# Substitutions in a nanobody designed against an RNA 2',3'-cyclic phosphodiesterase

The target is an RNA 2',3'-cyclic phosphodiesterase from an unclassified Lentisphaerota.

Target sequence: MNRSDPKLRLFIALEIPSELKKAITQYEKEIPYWRFCRELHLTMRFIGDTPAGKLDSLLDGFENGLREPRKVRFTPVGYGFNPSEKRAGSLCLKMQCSHAMQELKDKVDDIVLNALGLPKETRSFQPHITLIRFRKPPNPLDLSRLKKWGDAFPKLPEPFASKIILFQSELTRDGAVHTALSEQELDYL

Starting nanobody (VHH), numbered sequentially along the chain: QVQLQESGGGLVQPGGSLRLSCAASGSISSLSIVGWYRQAPGKQRELVAAIFGTGSTIYADSVKGRFTISRDNAKNTVYLQMNSLKPEDTAVYYCTARPRGQLSTYWGQGTQVTVSS

Backbone model:
Amino acid sequence: MNRSDPKLRLFIALEIPSELKKAITQYEKEIPYWRFCRELHLTMRFIGDTPAGKLDSLLDGFENGLREPRKVRFTPVGYGFNPSEKRAGSLCLKMQCSHAMQELKDKVDDIVLNALGLPKETRSFQPHITLIRFRKPPNPLDLSRLKKWGDAFPKLPEPFASKIILFQSELTRDGAVHTALSEQELDYL
Amino acid sequence: QVQLQESGGGLVQPGGSLRLSCAASGSISSLSIVGWYRQAPGKQRELVAAIFGTGSTIYADSVKGRFTISRDNAKNTVYLQMNSLKPEDTAVYYCTARPRGQLSTYWGQGTQVTVSS
């Protein structure tokens, strides 16, 4: 491995379909003080710093390893805080981890293992869409307002996932910026 | 199989500019990644810049802000615009490409860039 190879911070995520994205952003207007994430996604696998020399094998696995998956539906189940309410780093919309969602996660983990030698993640997969990233945990009043907003959970659309993306993440002074390196349409059976 | 032909190399003074071209056989829209590597005498090949099928680009730290990779799908050509050239940029520059869904990386024969007063 050449030590001078640039390193890319990578992750694999599902694109959020426009009808779900629109419904989420409409509900967010009820709490206008908060700065919501502009780019919504559902992370399937965080990869992290990857040497550019490994990109060929990762692209091969990503572009060939996700043939004809079982249909994956976005099914929102509620709002929550990660890692916890007490130590809230983010507000997220939680998704049901259906059999099809878990199956796609397993395929993604296999691709990453085969291409990069990174073992399967040991924590259980908890699919979610991050809506707000906090610099520090919200004060108790703000926390209470966010909980009230989240507990009034509206009915949201449940579209099928249509695209999975290999992203590069770069931290800028204005926050993280994600750029797509490869996109794969999910061609269902 | 992809064939790659580099052009645009030559002798240039420090601070000067060159534009390298890489002409590909077949459509470059079917390529997952196209890259430029360079190799100076006695040194290992190193990545200079790459452009992905999505249009996203990456650069080696040594060339950021000075070099720009771009593509023209109609001409099946990828370009490396090299500005503010330094003697340490002297090398043979190779175009590389990987077709979408394939592991194989194809290499051109290289074009010499010499930065000298």

All structures and binding effects described here are computed predictions, not experimental measurements.

1. With isoleucine in place of Phe52, in the binder's CDR2, the mutant ranks far lower than the starting design, which remains the baseline. The phenyl ring lies against a hydrophobic patch formed by target Leu55, Leu59 and Leu181, and without it the nanobody cannot be placed reliably. Isoleucine is also hydrophobic, so the patch probably needs the reach and flat face of the ring.

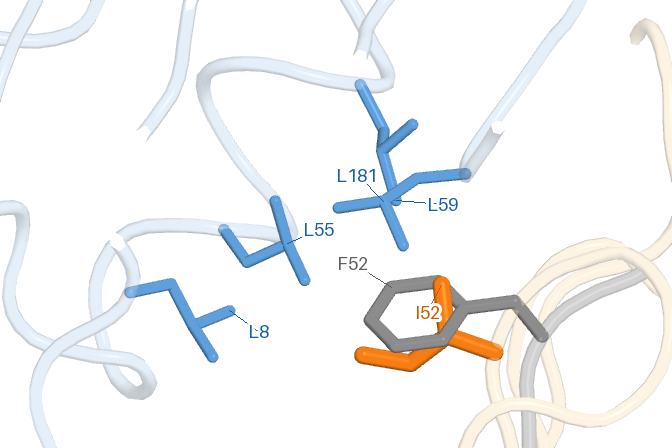
Isoleucine in place of Phe52 near target Leu55, Leu59 and Leu181, with the old side chain in gray, the new one in orange and target residues in blue. These views use one predicted model apiece and draw its polar contacts as dashes; the description keeps to bonds found in a majority of the models.

2. Valine in place of Gly101, in CDR3, is expected to hurt. The glycine grazes target Asp60, Glu63 and Asn64, whereas valine makes no consistent contact. Binder Arg98 gains packing and a salt bridge with target Asp60, but that does not compensate. A branched side chain may restrict a loop conformation that glycine adopts easily.

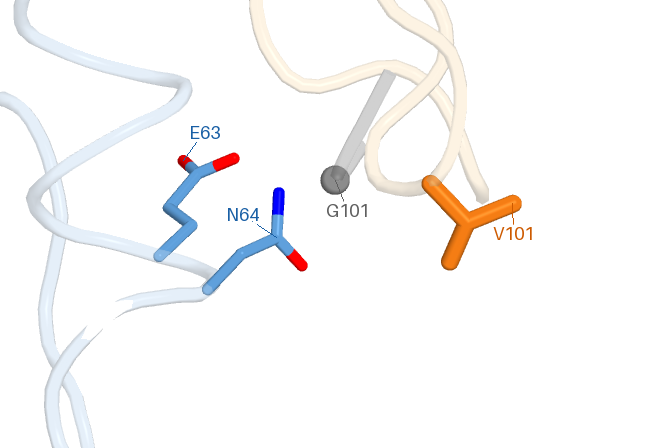
Valine in place of Gly101, with target Glu63 and Asn64.

3. A mutant with leucine in place of Ser56 in CDR2 and phenylalanine in place of Arg98 in CDR3 underperforms badly in silico. In the baseline, Ser56 hydrogen-bonds to the backbone of target Ala180, while Arg98 rests on target Asp56 and Leu59 and forms salt bridges with Asp56 and Glu63. The mutant has no dependable binding mode. Removing a positive charge from beside this acidic helix is a plausible cause, but the two substitutions cannot be separated here.

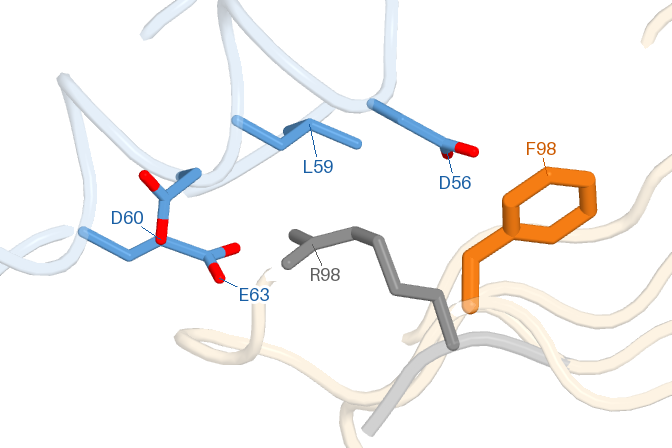
Phenylalanine in place of Arg98, overlaid on the baseline pose beside target Asp56, Leu59, Asp60 and Glu63.

4. Tryptophan in place of Ser56, on its own, ranks lower. It removes the hydroxyl from a residue that hydrogen-bonds to the backbone of target Ala180, and the docking becomes uncertain. Either the lost bond or the bulk of the indole could be responsible.

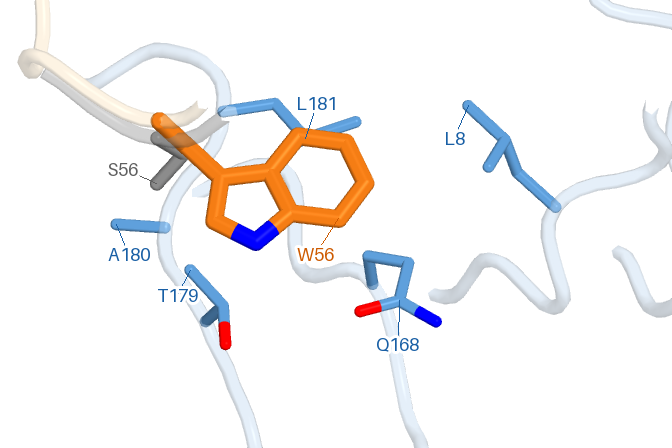
Tryptophan in place of Ser56, with target Leu8, Gln168, Thr179, Ala180 and Leu181.

5. Glycine in place of Ser56 ranks higher and becomes the baseline. It too gives up the hydrogen bond, only brushing target Thr179 and Ala180, and binder Ser32 loses its hydrogen bond to target Glu63. The contacts therefore do not explain the gain. Taken with the tryptophan result, it suggests that small size or backbone freedom matters more here than the serine's bond.

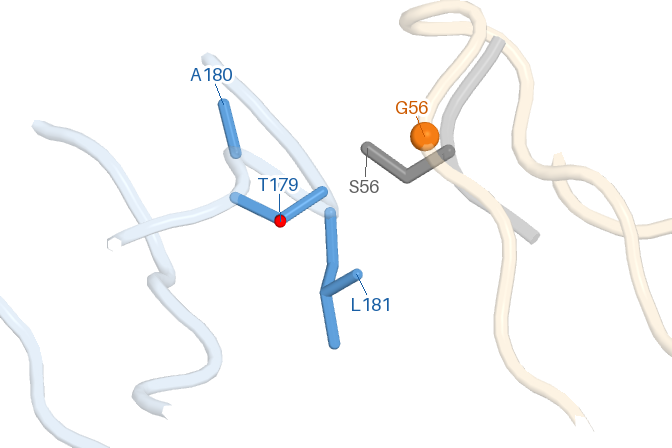
Glycine in place of Ser56, with target Thr179, Ala180 and Leu181.

6. With valine in place of Thr54, also in CDR2, the nanobody is expected to be a weaker binder. Both residues lie along the target strand from Ala180 to Glu183, but only threonine hydrogen-bonds to the Ala180 backbone. Binder Arg100 also loses its bond to the backbone of target Glu183. Valine is nearly the same shape as threonine, which points to the hydroxyl as the useful feature.

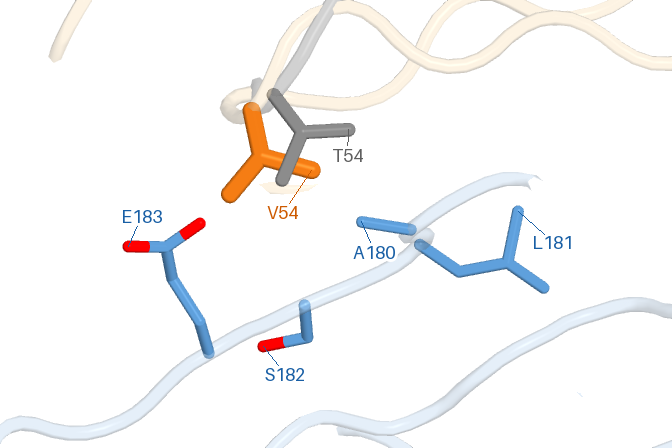
Valine in place of Thr54, beside target Ala180 through Glu183.

7. Combining valine in place of Phe52 with leucine in place of Thr54 gives a mutant that ranks far lower. It lacks both the ring that covers target Leu55, Leu59 and Leu181 and the hydroxyl at the Ala180 backbone, and no convincing complex emerges. Earlier substitutions at each position suggest that both losses contribute, in unknown proportions.

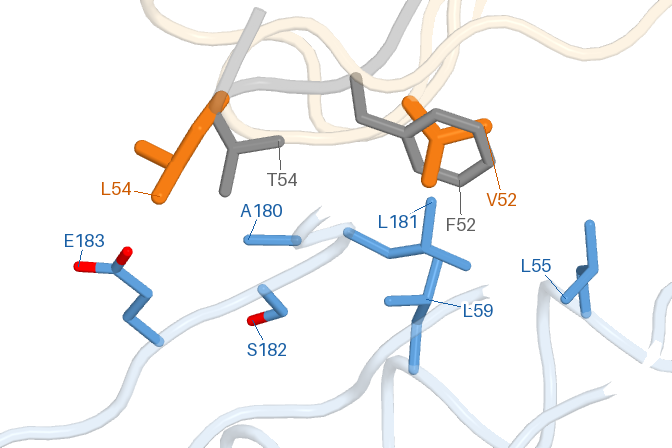
Valine in place of Phe52 and leucine in place of Thr54, with target Leu55, Leu59 and Ala180 through Glu183.

8. Arginine in place of Ser32, in CDR1, underperforms in silico. Serine only skims target Leu59 and Glu63, while arginine lies against Leu59 and forms salt bridges with Asp60 and Glu63. Those gains come at CDR3's expense: binder Arg98 loses its Leu59 contact and its Glu63 salt bridge, and binder Arg100 no longer packs against Glu63. The new arginine seems to compete for a surface that is already well served.

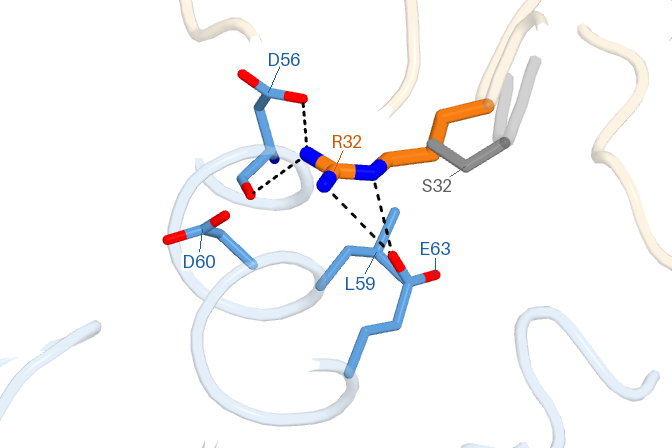
Arginine in place of Ser32, with target Asp56, Leu59, Asp60 and Glu63.

9. Tryptophan in place of Phe52 is expected to hurt a great deal. The fit against target Leu55, Leu59 and Leu181 gives way to an uncertain placement of the nanobody. Aromatic character alone is apparently insufficient. Since both isoleucine and the larger indole fare poorly, the patch probably selects for size and shape.

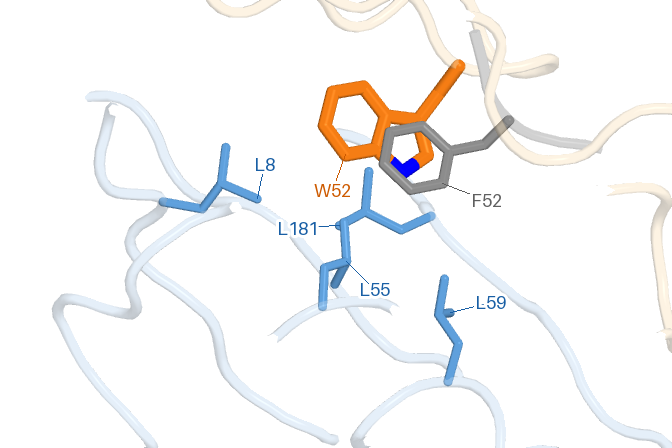
Tryptophan in place of Phe52, with target Leu8, Leu55, Leu59 and Leu181.

10. The CDR3 mutant with asparagine in place of Ser104 and proline in place of Thr105 outperforms the baseline in silico, and both substitutions are carried forward. Position 104 has no lasting contact before or after, and position 105 trades a hydrogen bond with target Asp56 for a light touch. Nothing in these contacts accounts for the improvement. Proline might stiffen the loop in a useful shape, but neither substitution is tested alone.

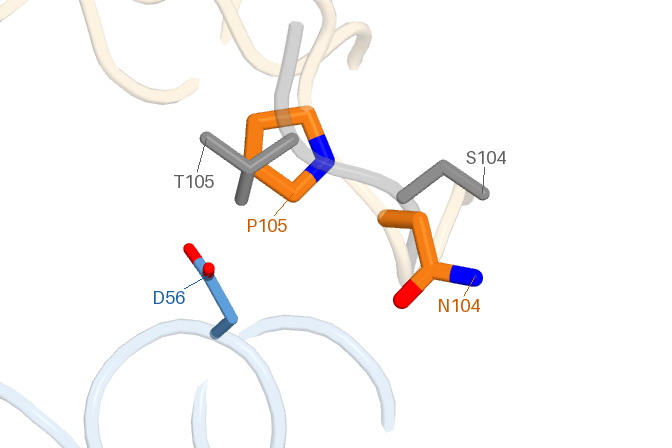
Asparagine in place of Ser104 and proline in place of Thr105, with target Asp56.

11. Tryptophan in place of Arg98, together with aspartate in place of Gly101, ranks far lower. In the current baseline, Arg98 lies across target Asp56, Leu59 and Asp60 and pairs with the charges of Asp60 and Glu63, while the Gly101 backbone hydrogen-bonds to target Glu63 and Asn64. The mutant cannot be docked with confidence. Removing a cation and adding an anion should suit this acidic helix poorly, though bulk and lost flexibility could also matter.

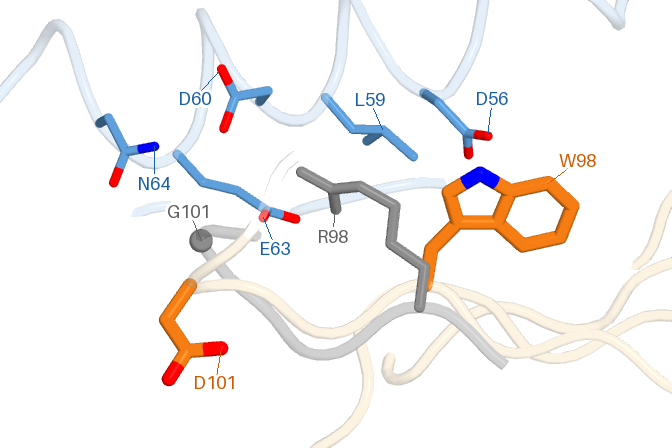
Tryptophan in place of Arg98 and aspartate in place of Gly101, overlaid on the baseline pose beside target Asp56, Leu59, Asp60, Glu63 and Asn64.

12. With valine in place of Ser32, the mutant is expected to be a much weaker binder. Serine's glancing contacts with target Leu59, Glu63 and Leu181 become firmer packing against Glu63. Binder Arg98 loses its hold on target Leu59 and Asp60 and gains a salt bridge to target Asp56, which binder Leu103 now contacts too. Even a modest increase in size here appears to disturb Arg98.

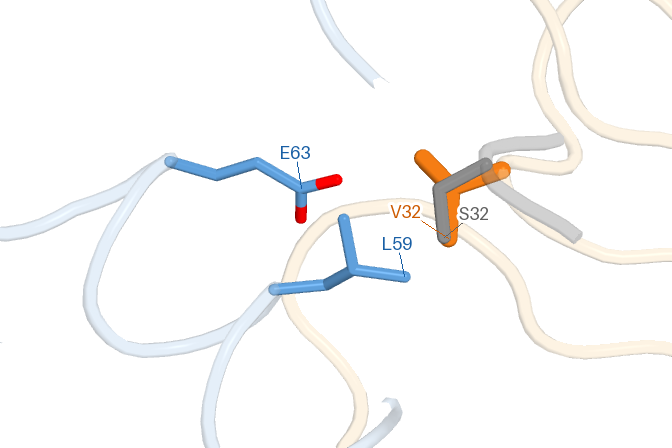
Valine in place of Ser32, with target Leu59 and Glu63.

13. Methionine in place of Ile33, in CDR1, is expected to help, and it joins the baseline. Isoleucine rests on target Leu59, whereas methionine reaches both Leu59 and Leu55. Its longer, flexible side chain probably covers more of the hydrophobic patch shared with binder Phe52. Elsewhere, binder Leu47 gains contact with target Ala52, and binder Arg98 adds a salt bridge to target Asp56.

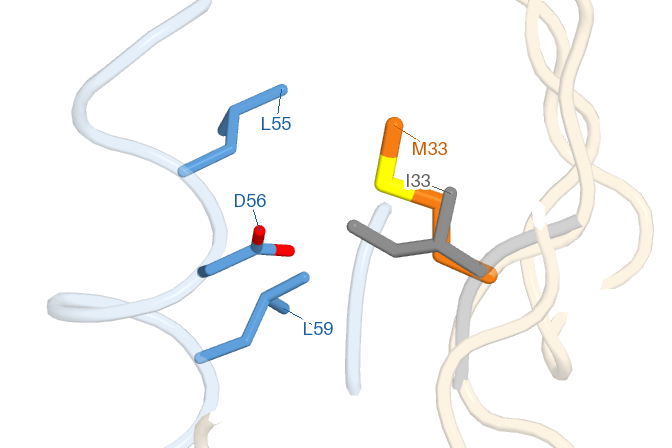
Methionine in place of Ile33, with target Leu55, Asp56 and Leu59.

14. Methionine in place of Ser32 ranks far lower. It presses against target Leu59 and Glu63, which serine only grazes, but binder Met33 and Arg98 both lose Leu59, and binder Arg100 loses its bond to the backbone of target Glu183. Arginine, valine and methionine here all cost Arg98 its Leu59 contact, so crowding is the likely common cause.

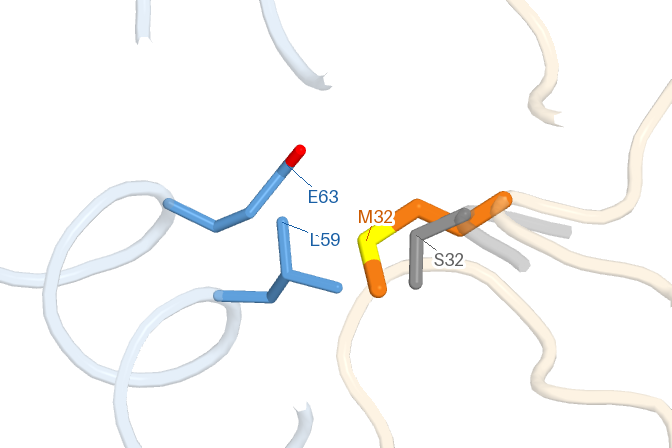
Methionine in place of Ser32, with target Leu59 and Glu63.

15. Histidine in place of Phe52, paired with isoleucine in place of Leu103 in CDR3, underperforms by a wide margin in silico. The baseline has Phe52 on the target's three-leucine patch and Leu103 against target Asp60, while the mutant has no trustworthy pose. A smaller, polar ring should match the leucines poorly, although a contribution from position 103 cannot be excluded.

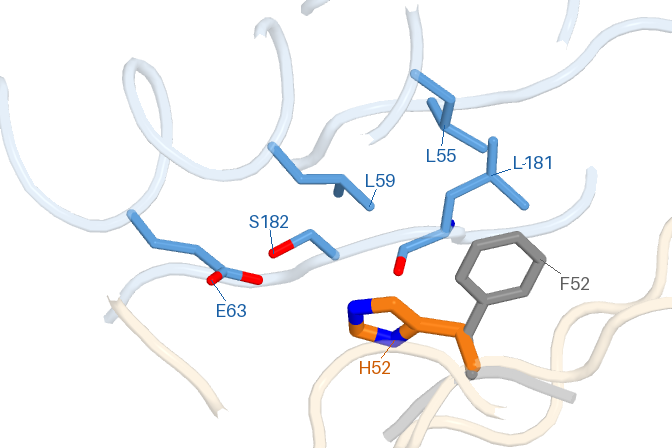
Histidine in place of Phe52, with target Leu55, Leu59, Glu63, Leu181 and Ser182.

16. Lysine in place of Arg100, in CDR3, ranks about level with the baseline, so arginine stays. Arginine forms a salt bridge with target Glu63 and hydrogen-bonds to target Ser182, Gln184 and the Glu183 backbone. Lysine keeps only the packing against Glu63, and binder Arg98 loses its salt bridge to target Asp56. The arginine's network may thus contribute less than its appearance suggests, at least while a long, positive side chain remains.

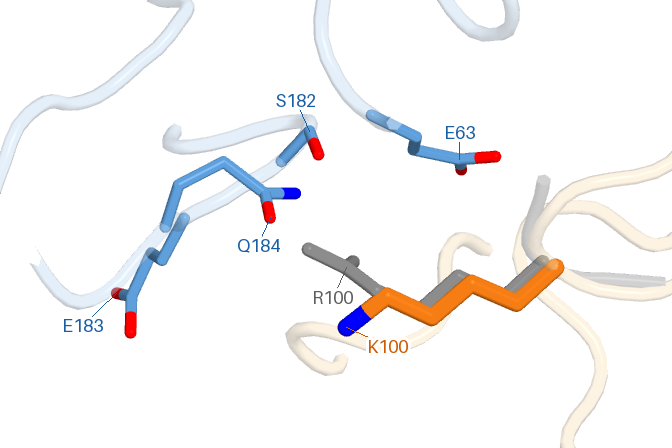
Lysine in place of Arg100, with target Glu63, Ser182, Glu183 and Gln184.

17. Leucine in place of Thr54, now on its own, is expected to hurt. Like valine, it preserves the packing along target Ala180 to Glu183 but loses the hydrogen bond to the Ala180 backbone. That two different aliphatic residues rank lower strengthens the case for the hydroxyl.

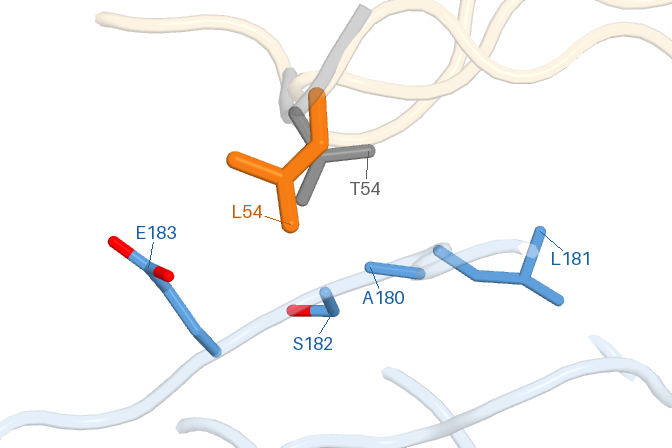
Leucine in place of Thr54, beside target Ala180 through Glu183.

18. With lysine in place of Ile58, in CDR2, the mutant ranks far lower. Isoleucine makes a hydrophobic contact with target Leu8, and with lysine the binding mode is no longer well defined. The likely cost is losing that packing while bringing a charge up to a nonpolar side chain.

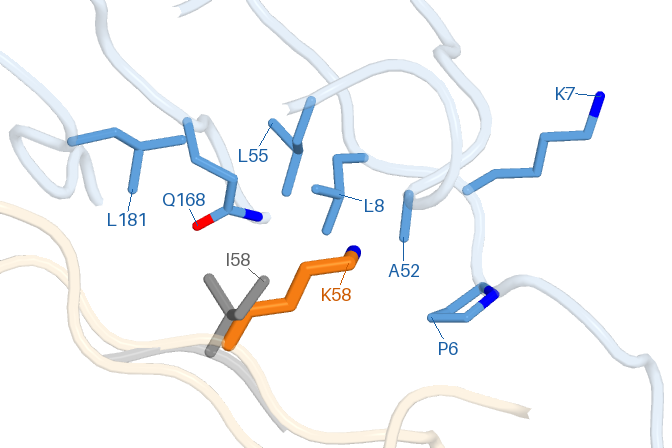
Lysine in place of Ile58, overlaid on the baseline pose near target Pro6, Lys7, Leu8, Leu55 and Leu181.

The best design overall is mutant 13, which ranks far higher than the start and has a confidently predicted interface. It carries methionine in place of Ile33, glycine in place of Ser56, asparagine in place of Ser104 and proline in place of Thr105.

Final sequence: QVQLQESGGGLVQPGGSLRLSCAASGSISSLSMVGWYRQAPGKQRELVAAIFGTGGTIYADSVKGRFTISRDNAKNTVYLQMNSLKPEDTAVYYCTARPRGQLNPYWGQGTQVTVSS

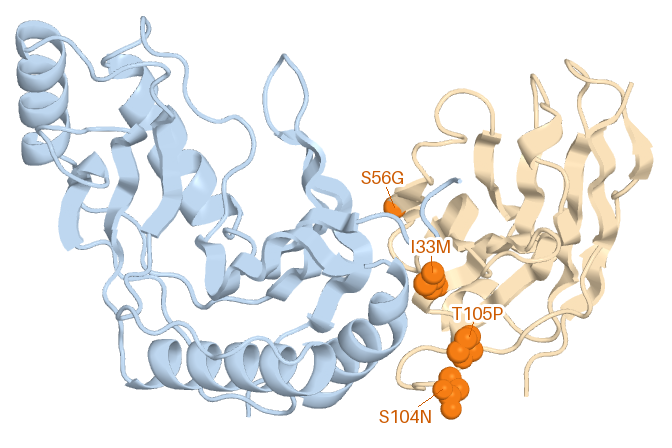
The whole final complex, with the target in pale blue, the binder in pale orange and the side chains that differ from the start as orange spheres.

Against this target, the predictions favor a closely fitted hydrophobic center. Binder Phe52 covers target Leu55, Leu59 and Leu181, Met33 shares the first two of those leucines, and Ile58 meets target Leu8. Every mutant that replaces Phe52 ranks far lower, as does the one with lysine at 58. Along the neighboring target strand, the preference is for threonine at binder position 54, which can hydrogen-bond to the backbone, and glycine at 56.

On the acidic helix, the favored design sets binder Arg98 against target Asp56, Asp60 and Glu63, though this arginine is only ever replaced alongside another residue. Arginine and lysine serve about equally at 100, glycine is preferred at 101, and Asn104 and Pro105 are favored as a pair. Binder Leu103 and Pro105 rest on target Asp60 and Asp56, respectively. The framework adds contacts that no substitution tests: Glu46 with target Ser4, Leu47 with target Pro6 and Ala52, and a salt bridge from Lys64 to target Glu170.

The predictions argue against enlarging binder positions 32 and 56, removing the hydroxyl at 54 and, more tentatively, making CDR3 more acidic. Position 32 gives the broadest lesson: a side chain that gains contacts of its own can still lower predicted binding when its neighbors lose theirs.